Substitutions in a Nanobody Against a Bacterial ABC Transporter

The target is an ABC transporter from Pseudomonadota, possibly a single domain of it: MRAARRAAVAWLAAASLLGGCAAAGSPAASRDPLEPLNRAVFEFNDTVDRAVLEPVARRYHDYLPENLRMVIGNVFGNLADLWTAANQLLQGKPAEAASDLSRFVLNSTLGFAGLADIATPAGFEKHHEDFGQTLGRWGLPAGPYLVLPLLGPSSLRDAPGRFVDYQGDLVLAIDSAGQRNNALVLRTIDERAQLLRAQRLVEGAALDRYSFIRDGYLQRRRNQVYDGNPPEEEAPAYDSEDDPEAPGASGAPAAAPTTVPASVPRTDGNR

The starting binder is a nanobody, numbered sequentially along its chain: DVQLVESGGGLVQPGGSLRLSCAASESIFRKNPLAWYRQGPGEQRELVAVIYDDGTGVYADSVKGRFTISRDNAKNMVYLLMSNLRPEDTAVYYCNRDAYDPWGQGTQVTVSS

All structures and binding changes here are computed, not measured, and reflect how a model rates each variant's interface.

The first design is A35R+G55E. In the binder, Ala35 of CDR1 grazes the target's Leu201, while Gly55 of CDR2 has no consistent partner. The pair is predicted to be severely damaging, and the model cannot place the variant reliably. A long, charged arginine may fit poorly beside leucine, although Glu55 could also be responsible. The starting sequence remains the current lead.

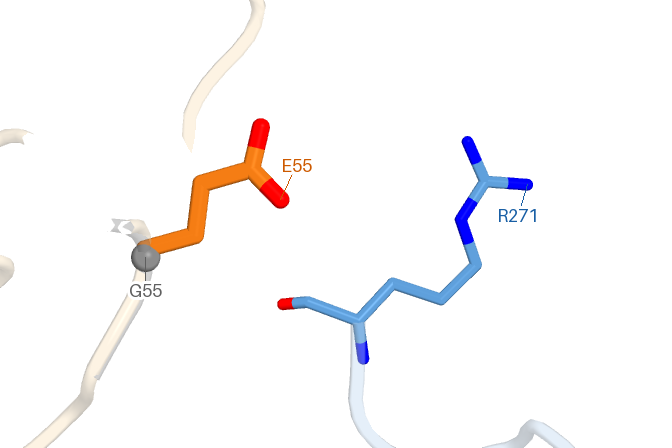
G55E is superimposed on the starting pose near Arg271, with the old side chain gray, the new one orange and target residues blue. In every panel, a dashed line is a polar contact in that particular model; the text goes by what most predictions agree on, which may be fewer bonds.

D98V alters CDR3, where Asp98 lies against the target's Arg200 and forms a salt bridge with it. Predicted binding is sharply reduced, with no dependable binding geometry. Valine cannot pair with a positive charge, so this single substitution suggests that the salt bridge is an important anchor.

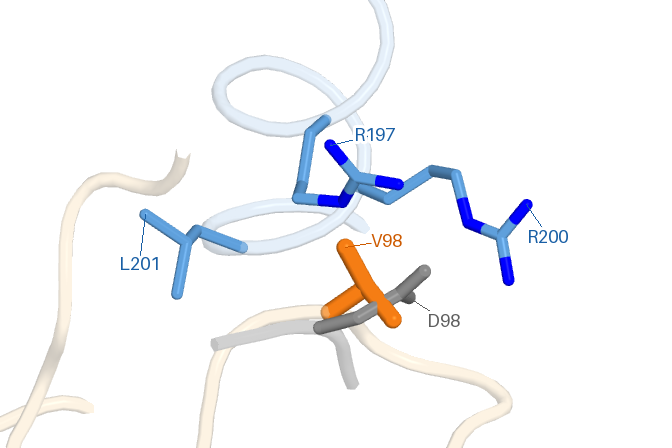
D98V is overlaid on the starting pose beside the target's Arg197, Arg200 and Leu201.

In V50R+D101E, the original Val50 of CDR2 lightly touches the target's Leu201 and Phe212, and Asp101 of CDR3 makes no regular contact. Predicted binding falls steeply, and the nanobody's placement becomes uncertain. Burying arginine against these nonpolar residues is a more plausible cause than the conservative change at 101.

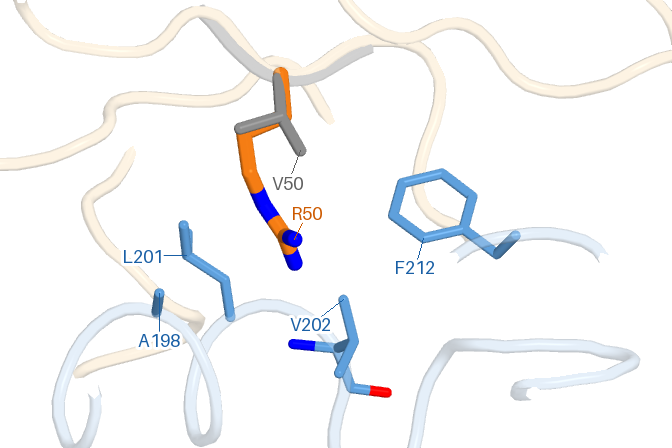
V50R is overlaid on the starting pose among the target's Ala198, Leu201, Val202 and Phe212.

V50P+Y59F+D98V changes Val50 and Asp98 together with Tyr59, a CDR2 residue that brushes the target's Phe212 and Gln219. This design is predicted to be highly damaging and yields no trustworthy complex. D98V does comparable harm alone, so little can be learned about its companions.

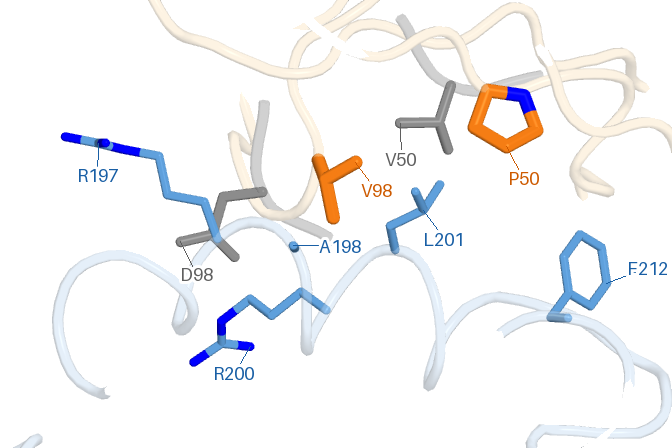
D98V and V50P are shown with the target's Arg197, Arg200, Leu201 and Phe212.

Next comes N32D+T56S+V58L. Asn32 of CDR1 hydrogen-bonds to the target's Arg197; in CDR2, Thr56 rests on the target's Gln219 and Arg220, and Val58 on its Phe212 and Gly216. Predicted binding is greatly reduced, and no clear arrangement emerges. Aspartate should complement arginine, so disturbed packing at 56 or 58 may be the cause.

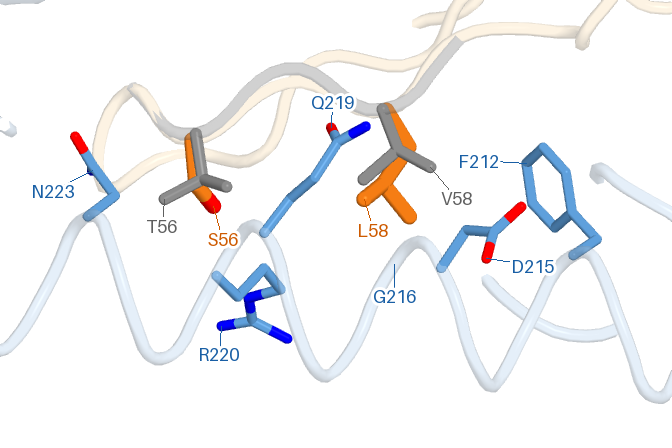
T56S and V58L are overlaid on the starting pose near the target's Phe212, Gly216, Gln219 and Arg220.

G55E+V58F+A99W replaces Gly55, the Val58 that meets the target's Phe212 and Gly216, and Ala99 of CDR3, which skims the target's Arg200, Leu201 and Glu203. The combination is predicted to be damaging, and its orientation is unresolved. The aromatic rings may crowd sites that small side chains occupied.

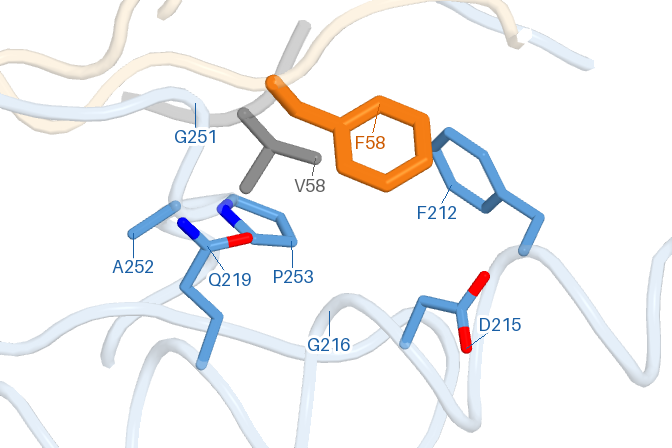
V58F is shown near the target's Phe212, Asp215, Gly216 and Gln219.

D54E+G55Y+T56S rewrites a stretch of CDR2 in which Asp54 forms a salt bridge with the target's Arg220 and Thr56 lies on that arginine and Gln219. A large loss of binding is predicted, without a reliable model of the complex. Although the negative charge survives, its longer reach or the loss of a flexible glycine may upset the loop's fit.

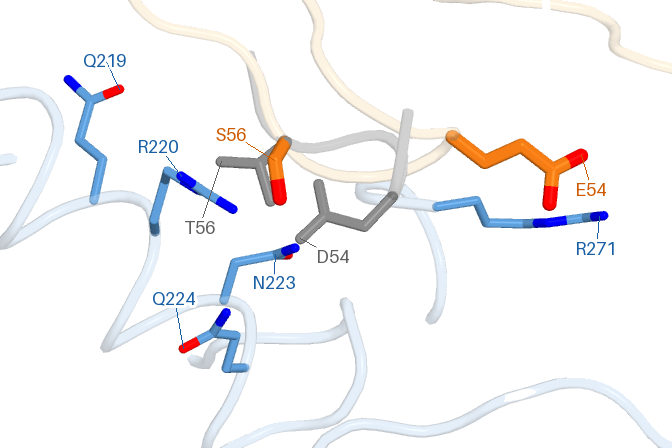
T56S and D54E are overlaid on the starting pose by the target's Gln219, Arg220 and Asn223.

N32E+R97D changes two neighbors of the target's Arg197: Asn32, which hydrogen-bonds to it, and Arg97 of CDR3, which presses a like charge against it. The pair is predicted to be advantageous and becomes the current lead. In a shifted pose, Glu32 forms a salt bridge with Arg197, while Asp97 only grazes the target's Arg197 and Leu201. Added attraction and relieved repulsion probably both help, but their shares cannot be separated.

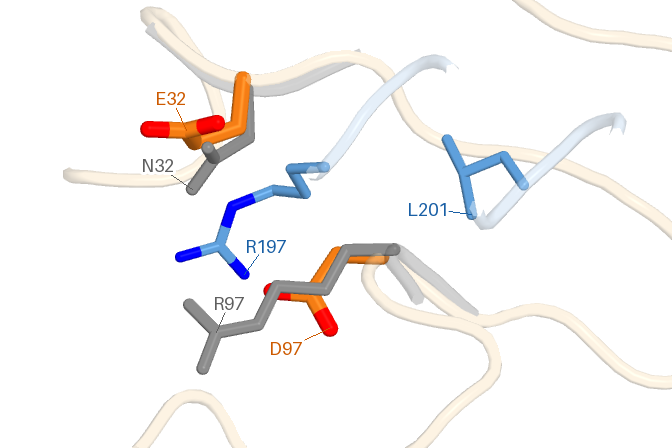
R97D and N32E are shown by the target's Arg197 and Leu201, with the two binders superimposed.

On this background, E32D+G57I+V58S shortens the glutamate paired with the target's Arg197, adds a side chain at the noncontacting Gly57 of CDR2, and replaces Val58, which sits on the target's Phe212. Predicted binding is reduced. The nanobody adopts a different pose, in which Asp32 keeps the salt bridge, Ile57 brushes the target's Gly216 and Gln219, and Ser58 still meets Phe212. These contacts do not explain the loss well, though serine offers an aromatic ring less nonpolar surface than valine does.

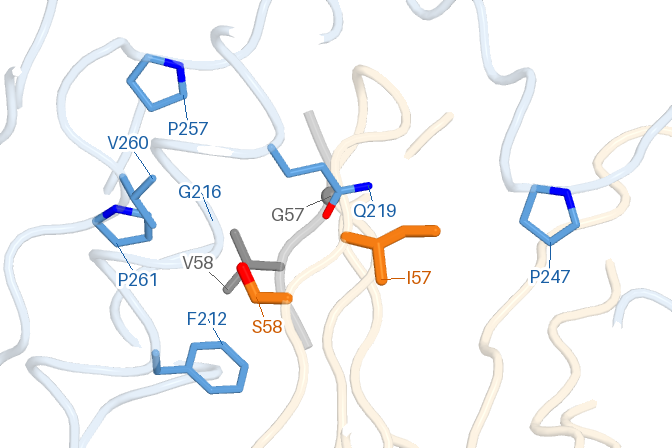
V58S and G57I are shown near the target's Phe212, Gly216 and Gln219.

Y52V+D54T+D98F involves Tyr52 of CDR2, which has no stable contact in the current lead, and two aspartates: Asp54 pairs with the target's Arg220, and Asp98 now with both Arg197 and Arg200. Predicted binding drops drastically, leaving no credible placement. Removing these charge partners from an arginine-rich surface is the likely reason.

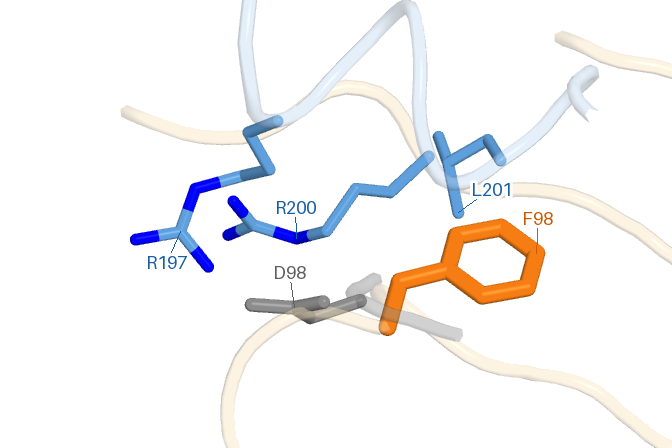
D98F is overlaid on the lead's pose beside the target's Arg197, Arg200 and Leu201.

A99P replaces the CDR3 alanine that lightly touches the target's Arg200 and Leu201. It is predicted to be tolerated, with no clear gain, and is not carried forward. Proline lies more fully against both residues, but the pose shifts and the binder's Asp98 stops packing against Arg197. The two effects may cancel.

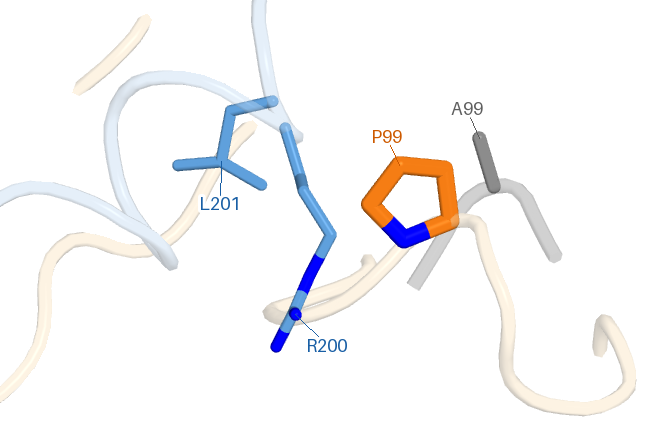
A99P is shown beside the target's Arg200 and Leu201.

In V58F+D98I+Y100W, the outgoing residues are Val58 on the target's Phe212, Asp98 paired with its Arg197 and Arg200, and Tyr100 of CDR3, which leans on Arg200. The design is predicted to be strongly damaging and cannot be positioned with confidence. Loss of the carboxylate at 98 could suffice, which obscures the effects of the aromatic substitutions.

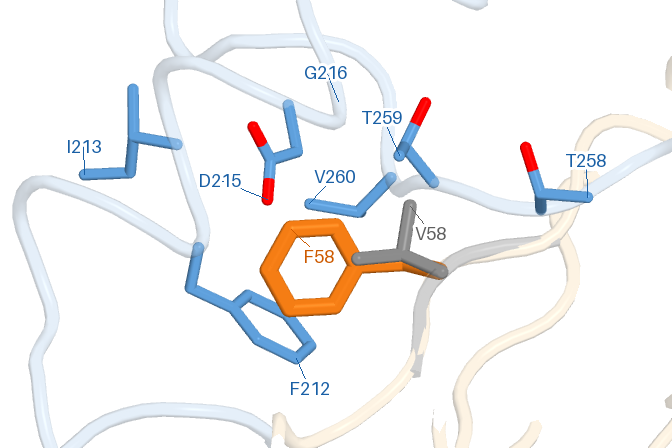
V58F is overlaid on the lead's pose near the target's Phe212, Asp215 and Gly216.

Y52L changes only the CDR2 tyrosine that lacks a consistent partner. Predicted binding is improved, and this design becomes the current lead. Leu52 packs against the target's Arg220 as the pose adjusts, although the binder's Pro33 loses contact with the target's Leu201. The compact leucine probably fits the arginine's hydrocarbon stem better than the tyrosine ring does.

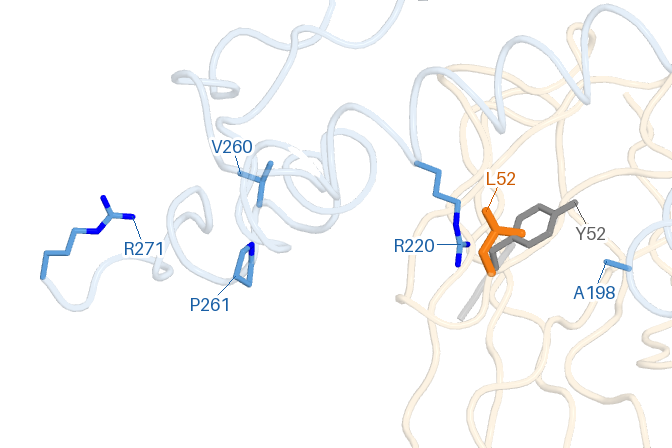
Y52L is shown with the target's Ala198 and Arg220.

R30K exchanges a CDR1 arginine that makes no sustained contact with the target. Predicted binding is essentially unchanged, and the current lead stands. Despite a shift in pose, Lys30 also finds no partner, as might be expected for a peripheral residue that keeps its charge.

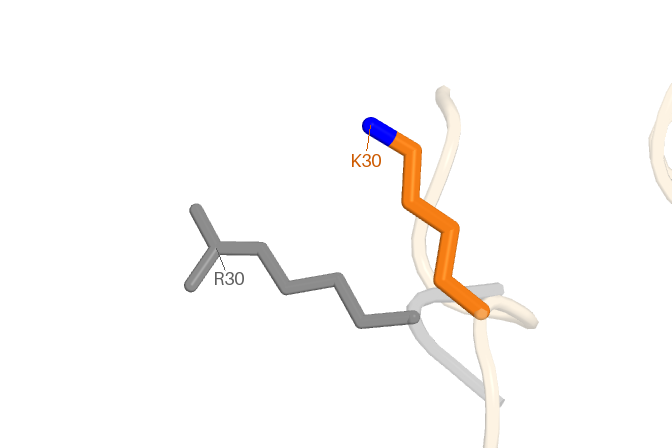
R30K is shown with no target residue near enough to be drawn.

T56S+V58P alters Thr56, now resting on the target's Gln219, and Val58, which covers its Phe212, Asp215 and Gly216. Together they are predicted to be damaging. In the shifted complex, Ser56 still reaches Gln219, while Pro58 retains Phe212 and Gly216 but loses Asp215. Thinner packing or proline's backbone constraint may be responsible.

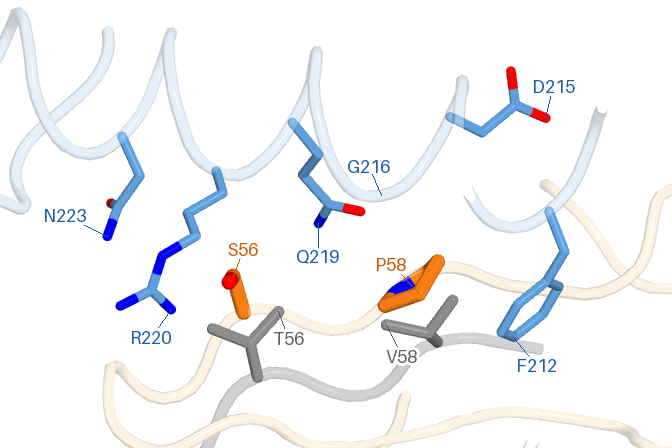
V58P and T56S are shown against the target's Phe212, Asp215, Gly216 and Gln219.

K31G+Y100N removes a CDR1 lysine with no regular contact and the tyrosine ring lying on the target's Arg200. The pair is predicted to be tolerated, but does not displace the current lead. The pose moves, Gly31 makes no lasting contact, and Asn100 still lies against Arg200. An aromatic ring therefore seems dispensable at 100.

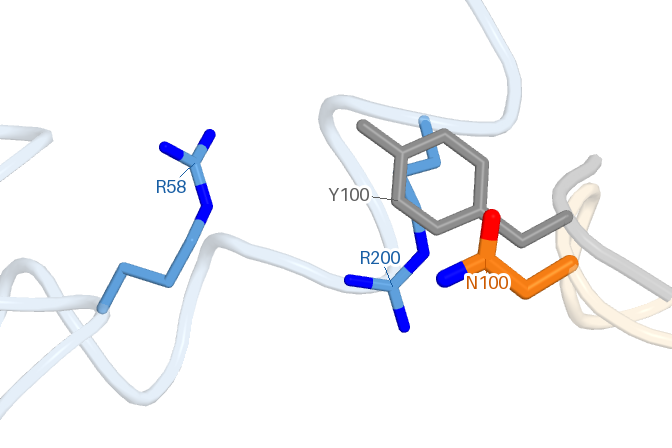
Y100N is shown with the target's Arg58 and Arg200.

V50M+Y59H+Y100W replaces Val50, now packed against the target's Phe212, Tyr59, which grazes the same ring, and Tyr100 on the target's Arg200. This design is predicted to be advantageous and becomes the current lead. Met50 reaches across the target's Ala198, Leu201, Val202 and Phe212, whereas His59 and Trp100 keep their predecessors' partners. As the pose shifts, the framework's Arg45 gains a backbone hydrogen bond to the target's Ala206, while the binder's Leu47 loses its backbone bond to Ala205 and its packing on Ala205 and Ala206. Better filling of the nonpolar patch by flexible methionine is a likely explanation, though no variant isolates it.

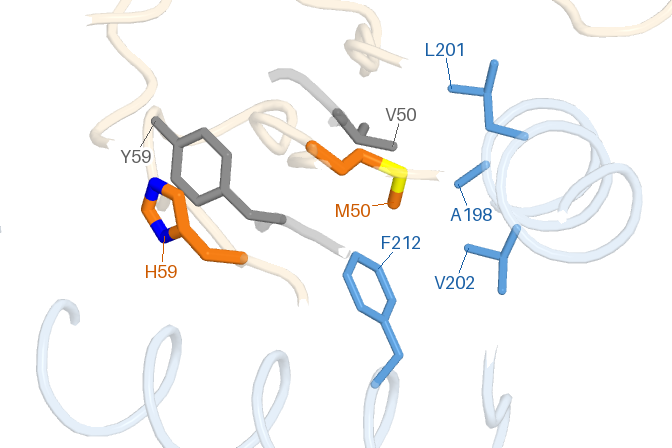
V50M and Y59H are shown with the target's Ala198, Leu201, Val202 and Phe212.

The best design overall carries N32E+V50M+Y52L+Y59H+R97D+Y100W. Its interface is modelled with confidence, and its predicted binding is greatly improved over the start. Its sequence is: DVQLVESGGGLVQPGGSLRLSCAASESIFRKEPLAWYRQGPGEQRELVAMILDDGTGVHADSVKGRFTISRDNAKNMVYLLMSNLRPEDTAVYYCNDDAWDPWGQGTQVTVSS

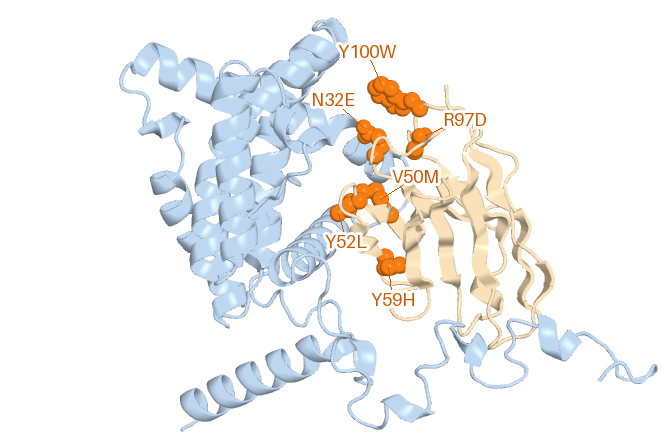
The final complex has the target in pale blue, the binder in pale orange and the substituted side chains as orange spheres.

For this target, the predictions favor acidic residues facing its arginines: the binder's Glu32 at Arg197, Asp98 at Arg200, and Asp53 and Asp54 at Arg220. They also prefer Asp97 to arginine, at least alongside Glu32. Between the charges, the target's Ala198, Leu201, Val202 and Phe212 suit nonpolar packing, supplied largely by the binder's Met50, with Pro33, Ala35, Tyr37 and Leu47 around it. Leucine is preferred to tyrosine at binder position 52, while position 100 appears to accept varied side chains.

The clearest change to avoid is a nonpolar residue in place of Asp98. The predictions also argue against arginine at binder position 35 or 50 and for keeping Gly55, Thr56 and Val58, although this evidence comes only from designs with several substitutions.